Q: What is the target?

A: It is a transcriptional repressor from Alphaproteobacteria, or possibly one domain of it. The binder is a 74-residue minibinder. Every structure and binding outcome here comes from computer prediction, not from measurement.

Q: The target sequence is: MTSLTKNQEMVLGALSHAKAPMSAYAILDELRGEGFRAPPQVYRALEKLVAGGLVHRLESLNAFVACSHEDCHDTGLIAFAICEQCGLVSEFSDQAVSTRLTHWITDHQFTNTKTTIEIRGDCGTCSAA

The starting binder is: DLLARARAVLRRYAPRAPPSKPINDALNYLMLLEAPDEDYSAEERREFRRRLREAVREVEAEERRADRRARRRQ

Predicted complex (target, then binder):
Amino acid sequence: MTSLTKNQEMVLGALSHAKAPMSAYAILDELRGEGFRAPPQVYRALEKLVAGGLVHRLESLNAFVACSHEDCHDTGLIAFAICEQCGLVSEFSDQAVSTRLTHWITDHQFTNTKTTIEIRGDCGTCSAA
Amino acid sequence: DLLARARAVLRRYAPRAPPSKPINDALNYLMLLEAPDEDYSAEERREFRRRLREAVREVEAEERRADRRARRRQ
């Protein structure tokens, strides 16, 4: 990964600071005071950040989160648990799940280009309330 | 007018809705249609309108389902 542009740094910063996923609209709105004025600036930055693995798109919400891995190392399938009440997103991976899916793909001679795992429900805090 | 319809349903429902793709889509396409003309071609704006209309219909359907559920809890 080469260095990020200023726009990419600002978008990643907004997402890293957020407590919940942000849509492109929310990102643009947050960054208007930093010189962002047009949607293409946000979409171009997001495209690069997603391609670089620093940001994940949540397909079920059409929203984005910053990657939360402890090291910059991603060797497994990433899954997301999304709280339907507060928007909290928990990012996790599980080798057993990854292995099981890989076996199915191989056994059926499927050419895999993308896998998305998103779980919808209530987080522990919202469930206890 | 589609934009007015979008603004109305988003103002009415979005603050009380759970996170939802149709709401985020509607917000995003409304933003794209309100951007300066120089950013997008006429063809792109026609596509954004189509997608906004679809998203607005979905948001309105979500609102109706939520209202029906609220009435059943009486």

What is the site like?

A: The target's helices supply Ala24, Tyr25, Leu28, Pro39, Pro40 and Tyr43, a largely nonpolar set, and a strand supplies Asn62 and Ala63. Around them lie loop residues, including Pro21, Ser23, Ala38, Ser60, Leu61 and Glu84. Each trial alters the template, meaning the best binder so far, and is compared with it.

Q: Trial 1 changes Asn24 to Ile and Met31 to Trp, both in the binder's second helix. What happens?

A: The starting binder has no reliable placement on the target, so neither old residue has known contacts. Predicted affinity falls. The variant is not reliably placed either, and the two substitutions cannot be judged separately.

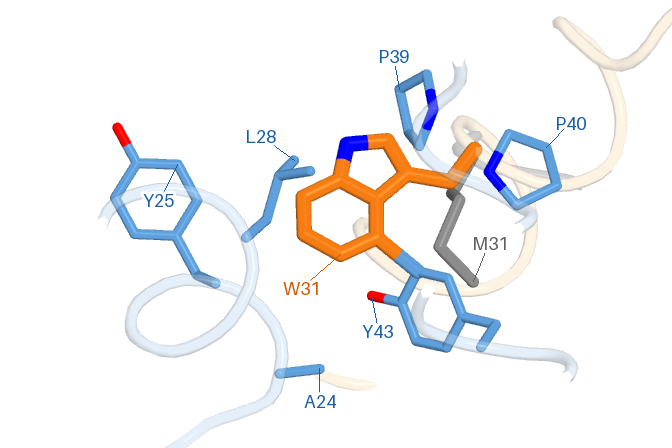
Met31 to Trp near target Tyr25, Leu28 and Tyr43, with the old binder laid onto the new pose, the old side chain gray, the new one orange and target residues blue. Only one of the repeated predictions is pictured each time, with dashes for its possible hydrogen bonds; the text counts only contacts that most of the models share.

Q: What does Lys21 to Val, in the same helix, do in trial 2?

A: Lys21 has no assignable partners yet. The variant comes out behind in the prediction, its position still uncertain. Valine is short, uncharged and less suited to helices than lysine, but no contacts show which difference matters.

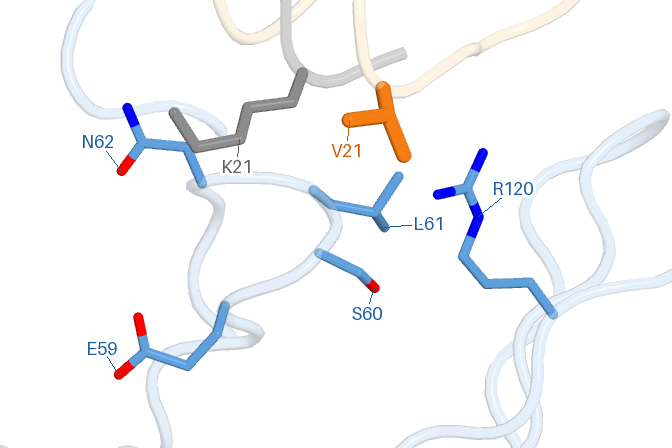
Lys21 to Val near target Ser60, Leu61 and Asn62.

Q: Trial 3 pairs Leu32 to Ile, in the second helix, with Asp39 to Ser, in the following loop. How does it fare?

A: Neither old residue can be placed against the target. Predicted affinity stays about level, and the binding mode remains unresolved. The starting binder is still the template.

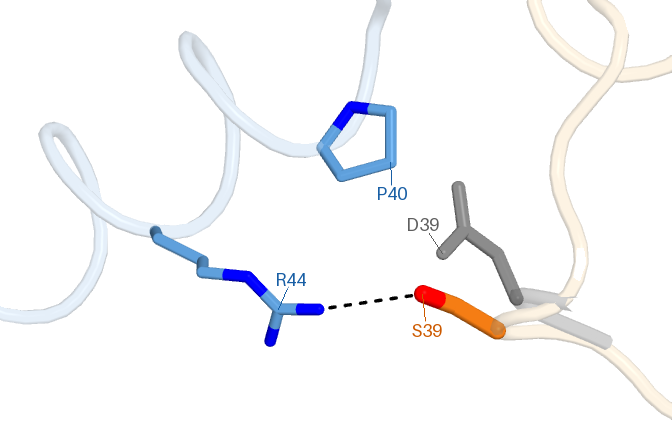
Asp39 to Ser near target Pro40 and Arg44, with the old binder laid onto the new pose.

Q: And trial 4, Pro18 to Val, in the loop before the second helix?

A: Pro18 likewise has no established contacts. The variant comes out roughly even in the prediction. Val18 does settle against target Leu61 and Glu84, but that brings no clear advantage, and it is not kept.

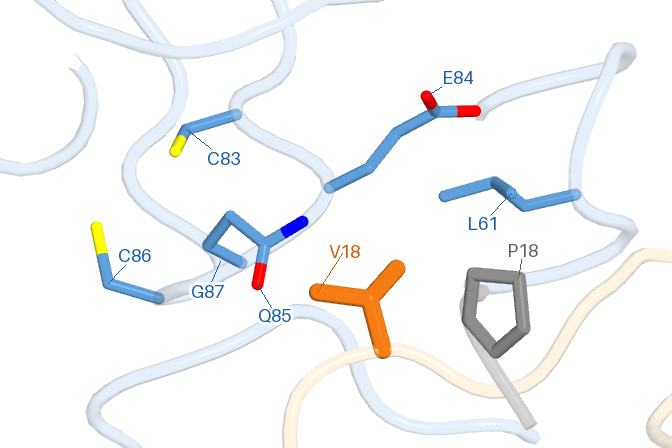
Pro18 to Val near target Leu61 and Glu84, with the old binder laid onto the new pose.

Q: Trial 5 changes Asp39 to Asn. What follows?

A: Asp39 has no defined partner. The substitution is predicted to stabilize the complex, and this becomes the template. The binder now has a credible pose, with Asn39 grazing target Ala38 and Pro40. A neutral amide may suit that nonpolar patch better than a carboxylate. Charge may not be the whole explanation, since serine, alongside Ile32, brought no gain.

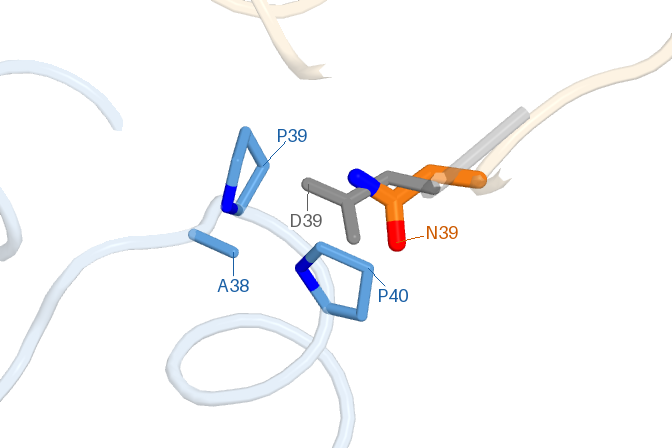
Asp39 to Asn near target Ala38, Pro39 and Pro40.

Q: What about Leu27 to His, in the second helix, in trial 6?

A: Leu27 rests against target Tyr25. Predicted affinity is essentially unchanged. His27 meets the same ring, so either side chain seems able to cover it, and the template keeps leucine.

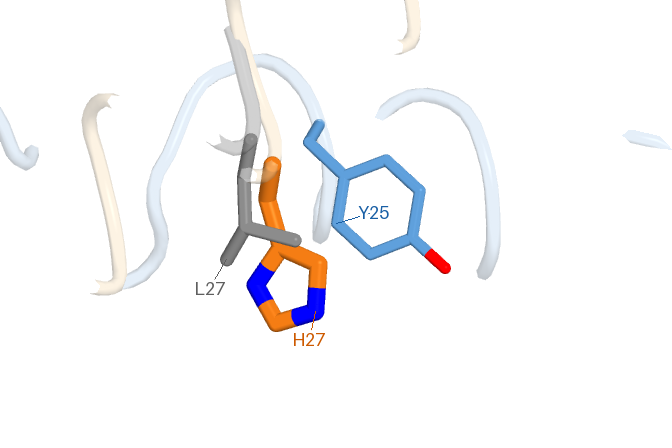
Leu27 to His beside target Tyr25.

Q: Trial 7 changes the binder's loop residue Tyr40 to Lys. What is the effect?

A: Tyr40 lies against target Pro40. The change is predicted to destabilize the complex, and the pose becomes uncertain. Aromatic rings pack well against proline, and a flexible, charged chain is probably a poor substitute.

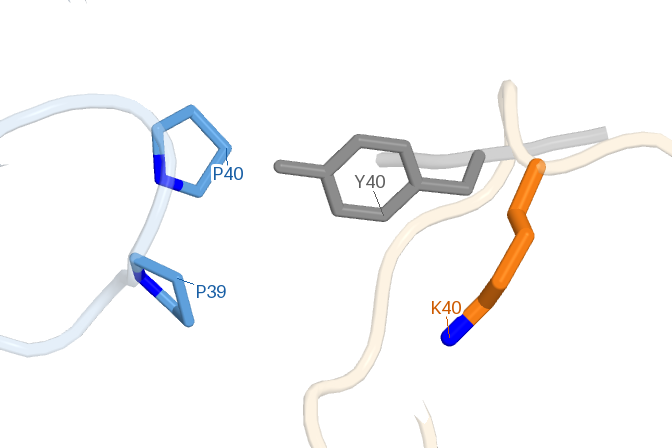
Tyr40 to Lys near target Pro39 and Pro40.

Q: And Tyr40 to Leu, in trial 8?

A: The same contact with target Pro40 is at stake. Leucine comes out behind in the prediction, again without a dependable pose. Being hydrophobic is apparently not enough, so tyrosine's flat ring or its hydroxyl may matter.

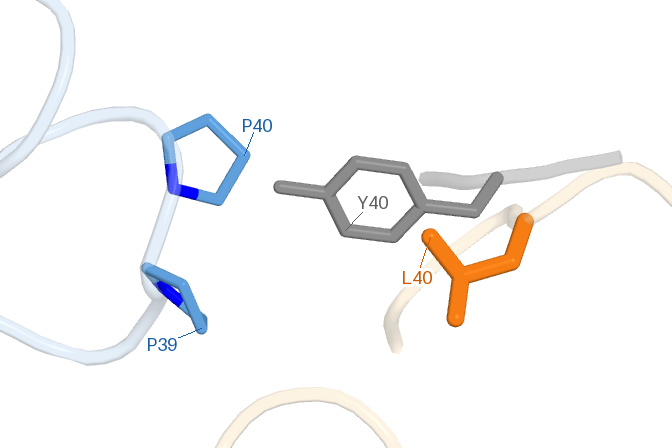
Tyr40 to Leu near target Pro39 and Pro40, with the variant laid onto the earlier pose.

Q: Trial 9 combines Lys21 to Met with Ala35 to Ile, in the loop after the second helix. What is the result?

A: Lys21 lies along target Ser60, Leu61 and Asn62, while Ala35 touches target Pro39. Predicted affinity falls sharply, and the binder loses its defined placement. Methionine keeps much of lysine's length without its charge, and isoleucine could crowd the proline. Either might be responsible.

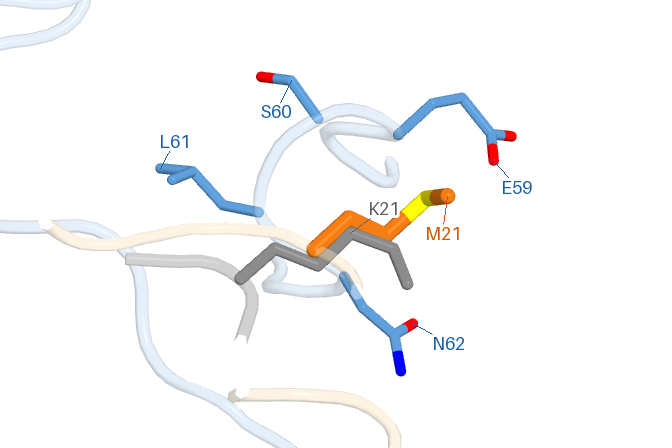
Lys21 to Met near target Glu59, Ser60, Leu61 and Asn62.

Q: Trial 10 takes Lys21 to Ile and Ala35 to Ser. How does that compare?

A: The old contacts are the same, target residues 60 to 62 for the lysine and target Pro39 for the alanine. This pair comes out far behind in the prediction, with no trustworthy pose. Serine is small, so bulk at position 35 cannot explain both results. Losing lysine is common to them and to trial 2, which suggests that it matters without excluding a role for Ala35.

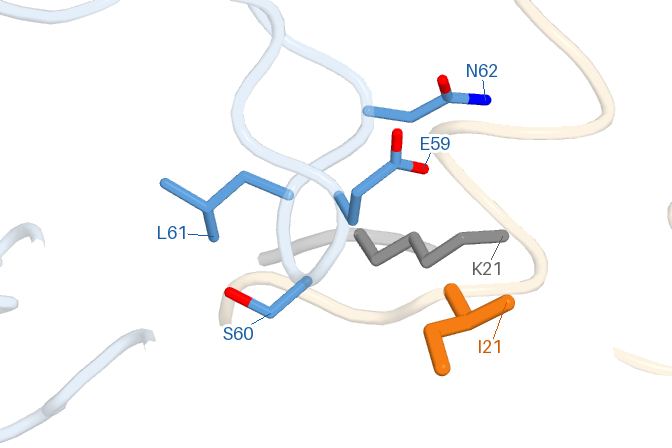
Lys21 to Ile near target Glu59, Ser60, Leu61 and Asn62.

Q: In trial 11, Pro19 goes to Gln in the loop and Asn28 goes to Asp in the second helix. What happens?

A: Pro19 sits against target Leu61 and Glu84, with a backbone hydrogen bond to target Arg120. Asn28 hydrogen-bonds to the backbone of target Tyr25. Predicted affinity rises, and both substitutions enter the template. Gln19 contacts target Pro21, Leu61 and Gly87, while Asp28 keeps the backbone bond and adds one to target Asn62. A carboxylate accepting hydrogen bonds from two partners could anchor the helix, though the gain may owe something to either substitution.

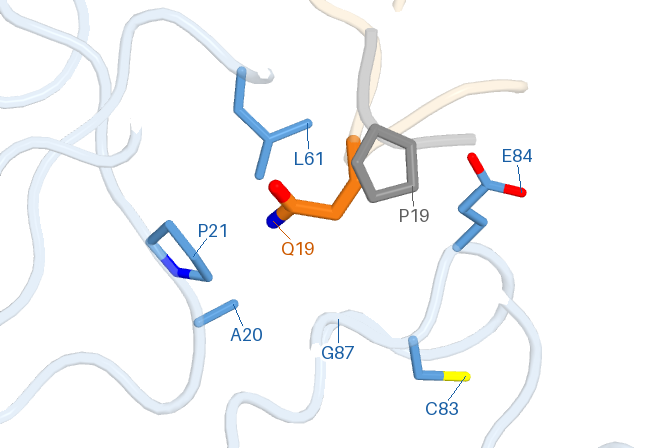
Pro19 to Gln near target Pro21, Leu61, Glu84 and Gly87.

Q: What does Asp28 to Phe do in trial 12?

A: Asp28 bridges the target's Tyr25 backbone and Asn62. The substitution is predicted to destabilize the complex severely, and no reliable pose remains. Phenylalanine's side chain can form neither hydrogen bond and is probably too large for this polar spot.

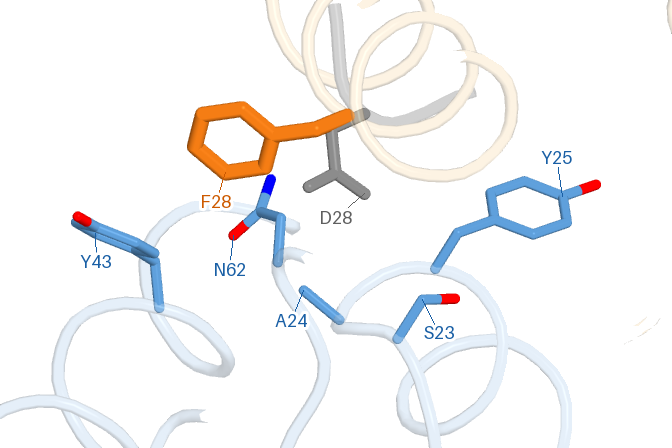
Asp28 to Phe near target Ala24, Tyr25 and Asn62.

Q: Trial 13 changes Phe48 to Tyr, in the binder's third helix. Where does that leave things?

A: Phe48 has no persistent contact with the target. Predicted affinity falls. Tyr48 has none either, so the interface contacts do not explain the result. The added hydroxyl might disturb the binder's own packing.

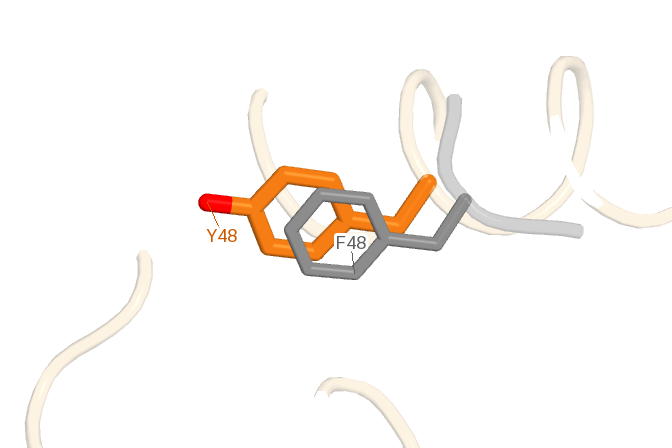
Phe48 to Tyr, with no target residue close enough to be drawn.

Q: Trial 14 makes two loop substitutions, Gln19 to Leu and Tyr40 to Asp. What is the outcome?

A: Gln19 contacts target Pro21, Leu61 and Gly87, and Tyr40 now only brushes target Pro39 and Pro40. The variant comes out far behind in the prediction and cannot be placed with confidence. Replacing Tyr40 was already costly in trials 7 and 8, so aspartate is a plausible cause, but losing the glutamine may contribute.

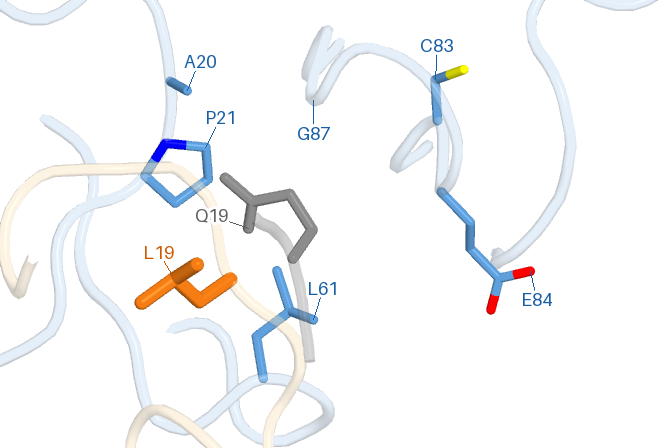
Gln19 to Leu near target Pro21, Leu61 and Gly87, with the variant laid onto the earlier pose.

Q: What about Asp28 to Tyr, in trial 15?

A: Asp28 still holds its hydrogen bonds to the target's Tyr25 backbone and Asn62. Predicted affinity falls steeply, and the pose is lost. Tyrosine can hydrogen-bond, but its hydroxyl sits at the far end of a bulky ring. Together with phenylalanine, this suggests the position needs a short polar side chain.

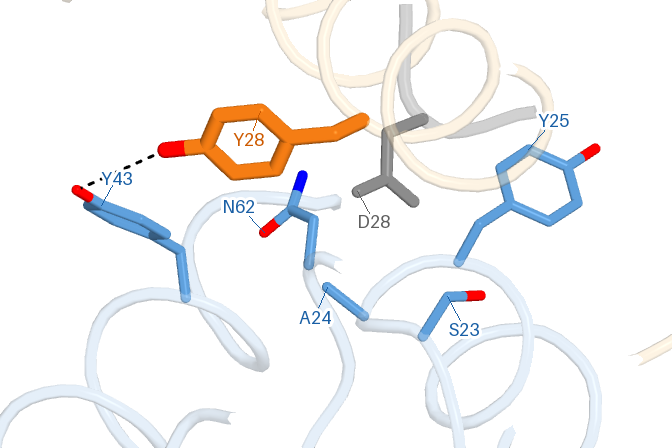
Asp28 to Tyr near target Ala24, Tyr25 and Asn62.

Q: Trial 16 changes Asn39 to Tyr. How does it do?

A: Asn39 rests on target Pro40 in this template. Tyrosine comes out ahead in the prediction and is carried forward. It packs against both Ala38 and Pro40 of the target, and its broad ring probably covers that nonpolar surface more fully than the small amide can.

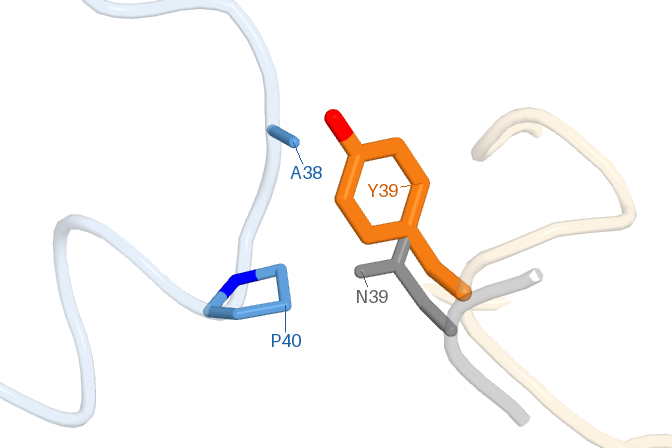
Asn39 to Tyr near target Ala38 and Pro40.

Q: Trial 17 combines Lys21 to Asn with Asp28 to Pro. What follows?

A: Lys21 runs along target Ser60, Leu61 and Asn62, and Asp28 bonds to the target's Tyr25 backbone and Asn62. The pair is predicted to destabilize the complex greatly, leaving no convincing pose. Proline removes the carboxylate and tends to break helices, while asparagine lacks lysine's reach and charge. Their shares in the loss cannot be separated.

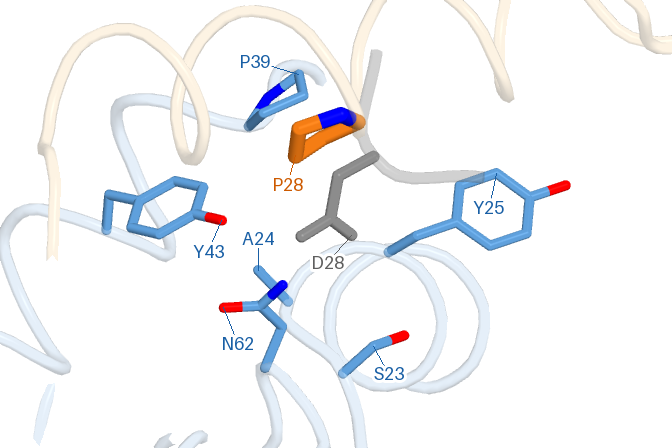
Asp28 to Pro near target Ala24, Tyr25 and Asn62.

Q: Trial 18 applies Leu27 to His to the current template. What is the result?

A: Leu27 still leans on target Tyr25. Predicted affinity rises, and His27 joins the template. It touches the same tyrosine, possibly ring against ring, so no new partner explains the gain. This substitution made little difference in trial 6, before Gln19, Asp28 and Tyr39 were present, which suggests its value depends on the surrounding interface.

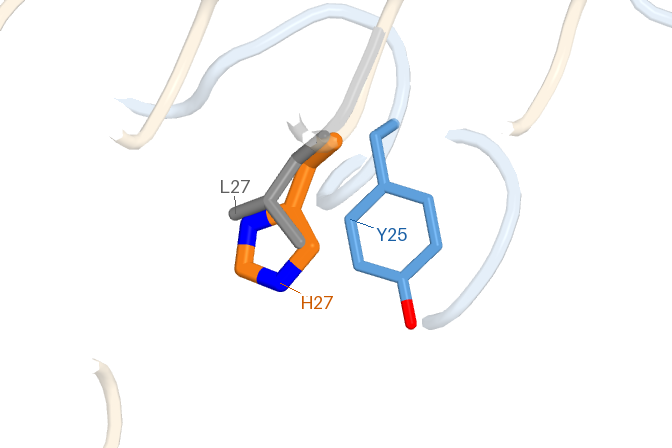
Leu27 to His beside target Tyr25.

Q: Trial 19 changes His27 to Gln and Tyr40 to Arg. What happens?

A: His27 sits against target Tyr25, and Tyr40 lightly touches target Pro39, Pro40 and Tyr43. The variant comes out far behind in the prediction. Gln27 still reaches the tyrosine, but Arg40 finds no lasting partner. Elsewhere, binder Gln19 gains contact with target Gly87 and binder Asn24 with target Asn62, while binder Leu32 leaves target Pro39. The binder may shift when Tyr40 is replaced, although losing the histidine ring could also matter.

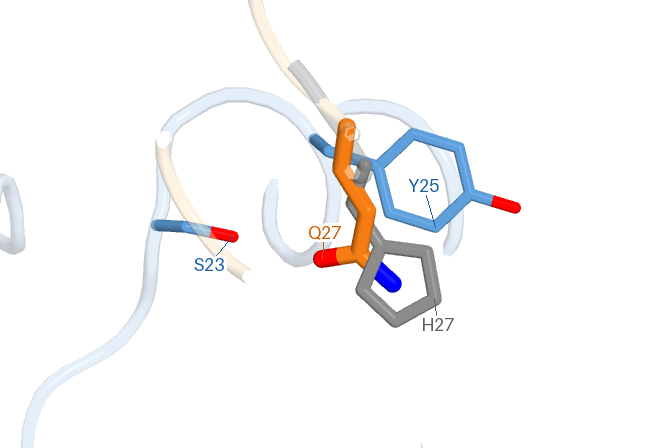
His27 to Gln near target Ser23 and Tyr25.

Q: Which design is best overall?

A: It is the template from trial 18, which differs from the start by Pro19 to Gln, Leu27 to His, Asn28 to Asp and Asp39 to Tyr. It comes out far ahead of the starting binder in the prediction, and its interface is modelled with confidence.

Its sequence is: DLLARARAVLRRYAPRAPQSKPINDAHDYLMLLEAPDEYYSAEERREFRRRLREAVREVEAEERRADRRARRRQ

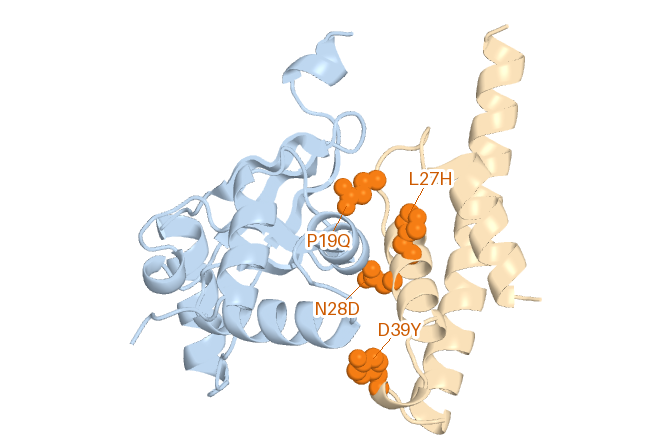
The final complex, with the target pale blue, the binder pale orange and the side chains that differ from the start as orange spheres.

Q: What does this target want from a binder?

A: The predictions favor a helix with polar contacts toward one end and nonpolar packing toward the other. On the polar side, binder Asp28 hydrogen-bonds to the target's Tyr25 backbone and Asn62, and binder Asp25 also bonds to that asparagine. Binder Asn24 and Gln19 bond to the backbones of target Leu61 and Pro21, respectively. The long, charged Lys21 of the binder lies along target Ser60 and Leu61.

For packing, the predictions favor histidine at binder position 27, against target Tyr25, and tyrosine at position 39, over target Ala38 and Pro40. Binder Met31 sits among target Ala24, Tyr25, Leu28, Pro39 and Tyr43, with binder Leu32 and Ala35 also covering that proline. These three nonpolar residues were never changed alone, so the case for them rests mainly on the modelled structure.

The predictions disfavor bulky aromatic rings at binder position 28, and proline there is suspect. They also argue against replacing Lys21 or Tyr40, since every variant lacking either comes out behind. Tyr40 and Phe48 are worth keeping even though the first touches the target only lightly and the second has no steady contact with it.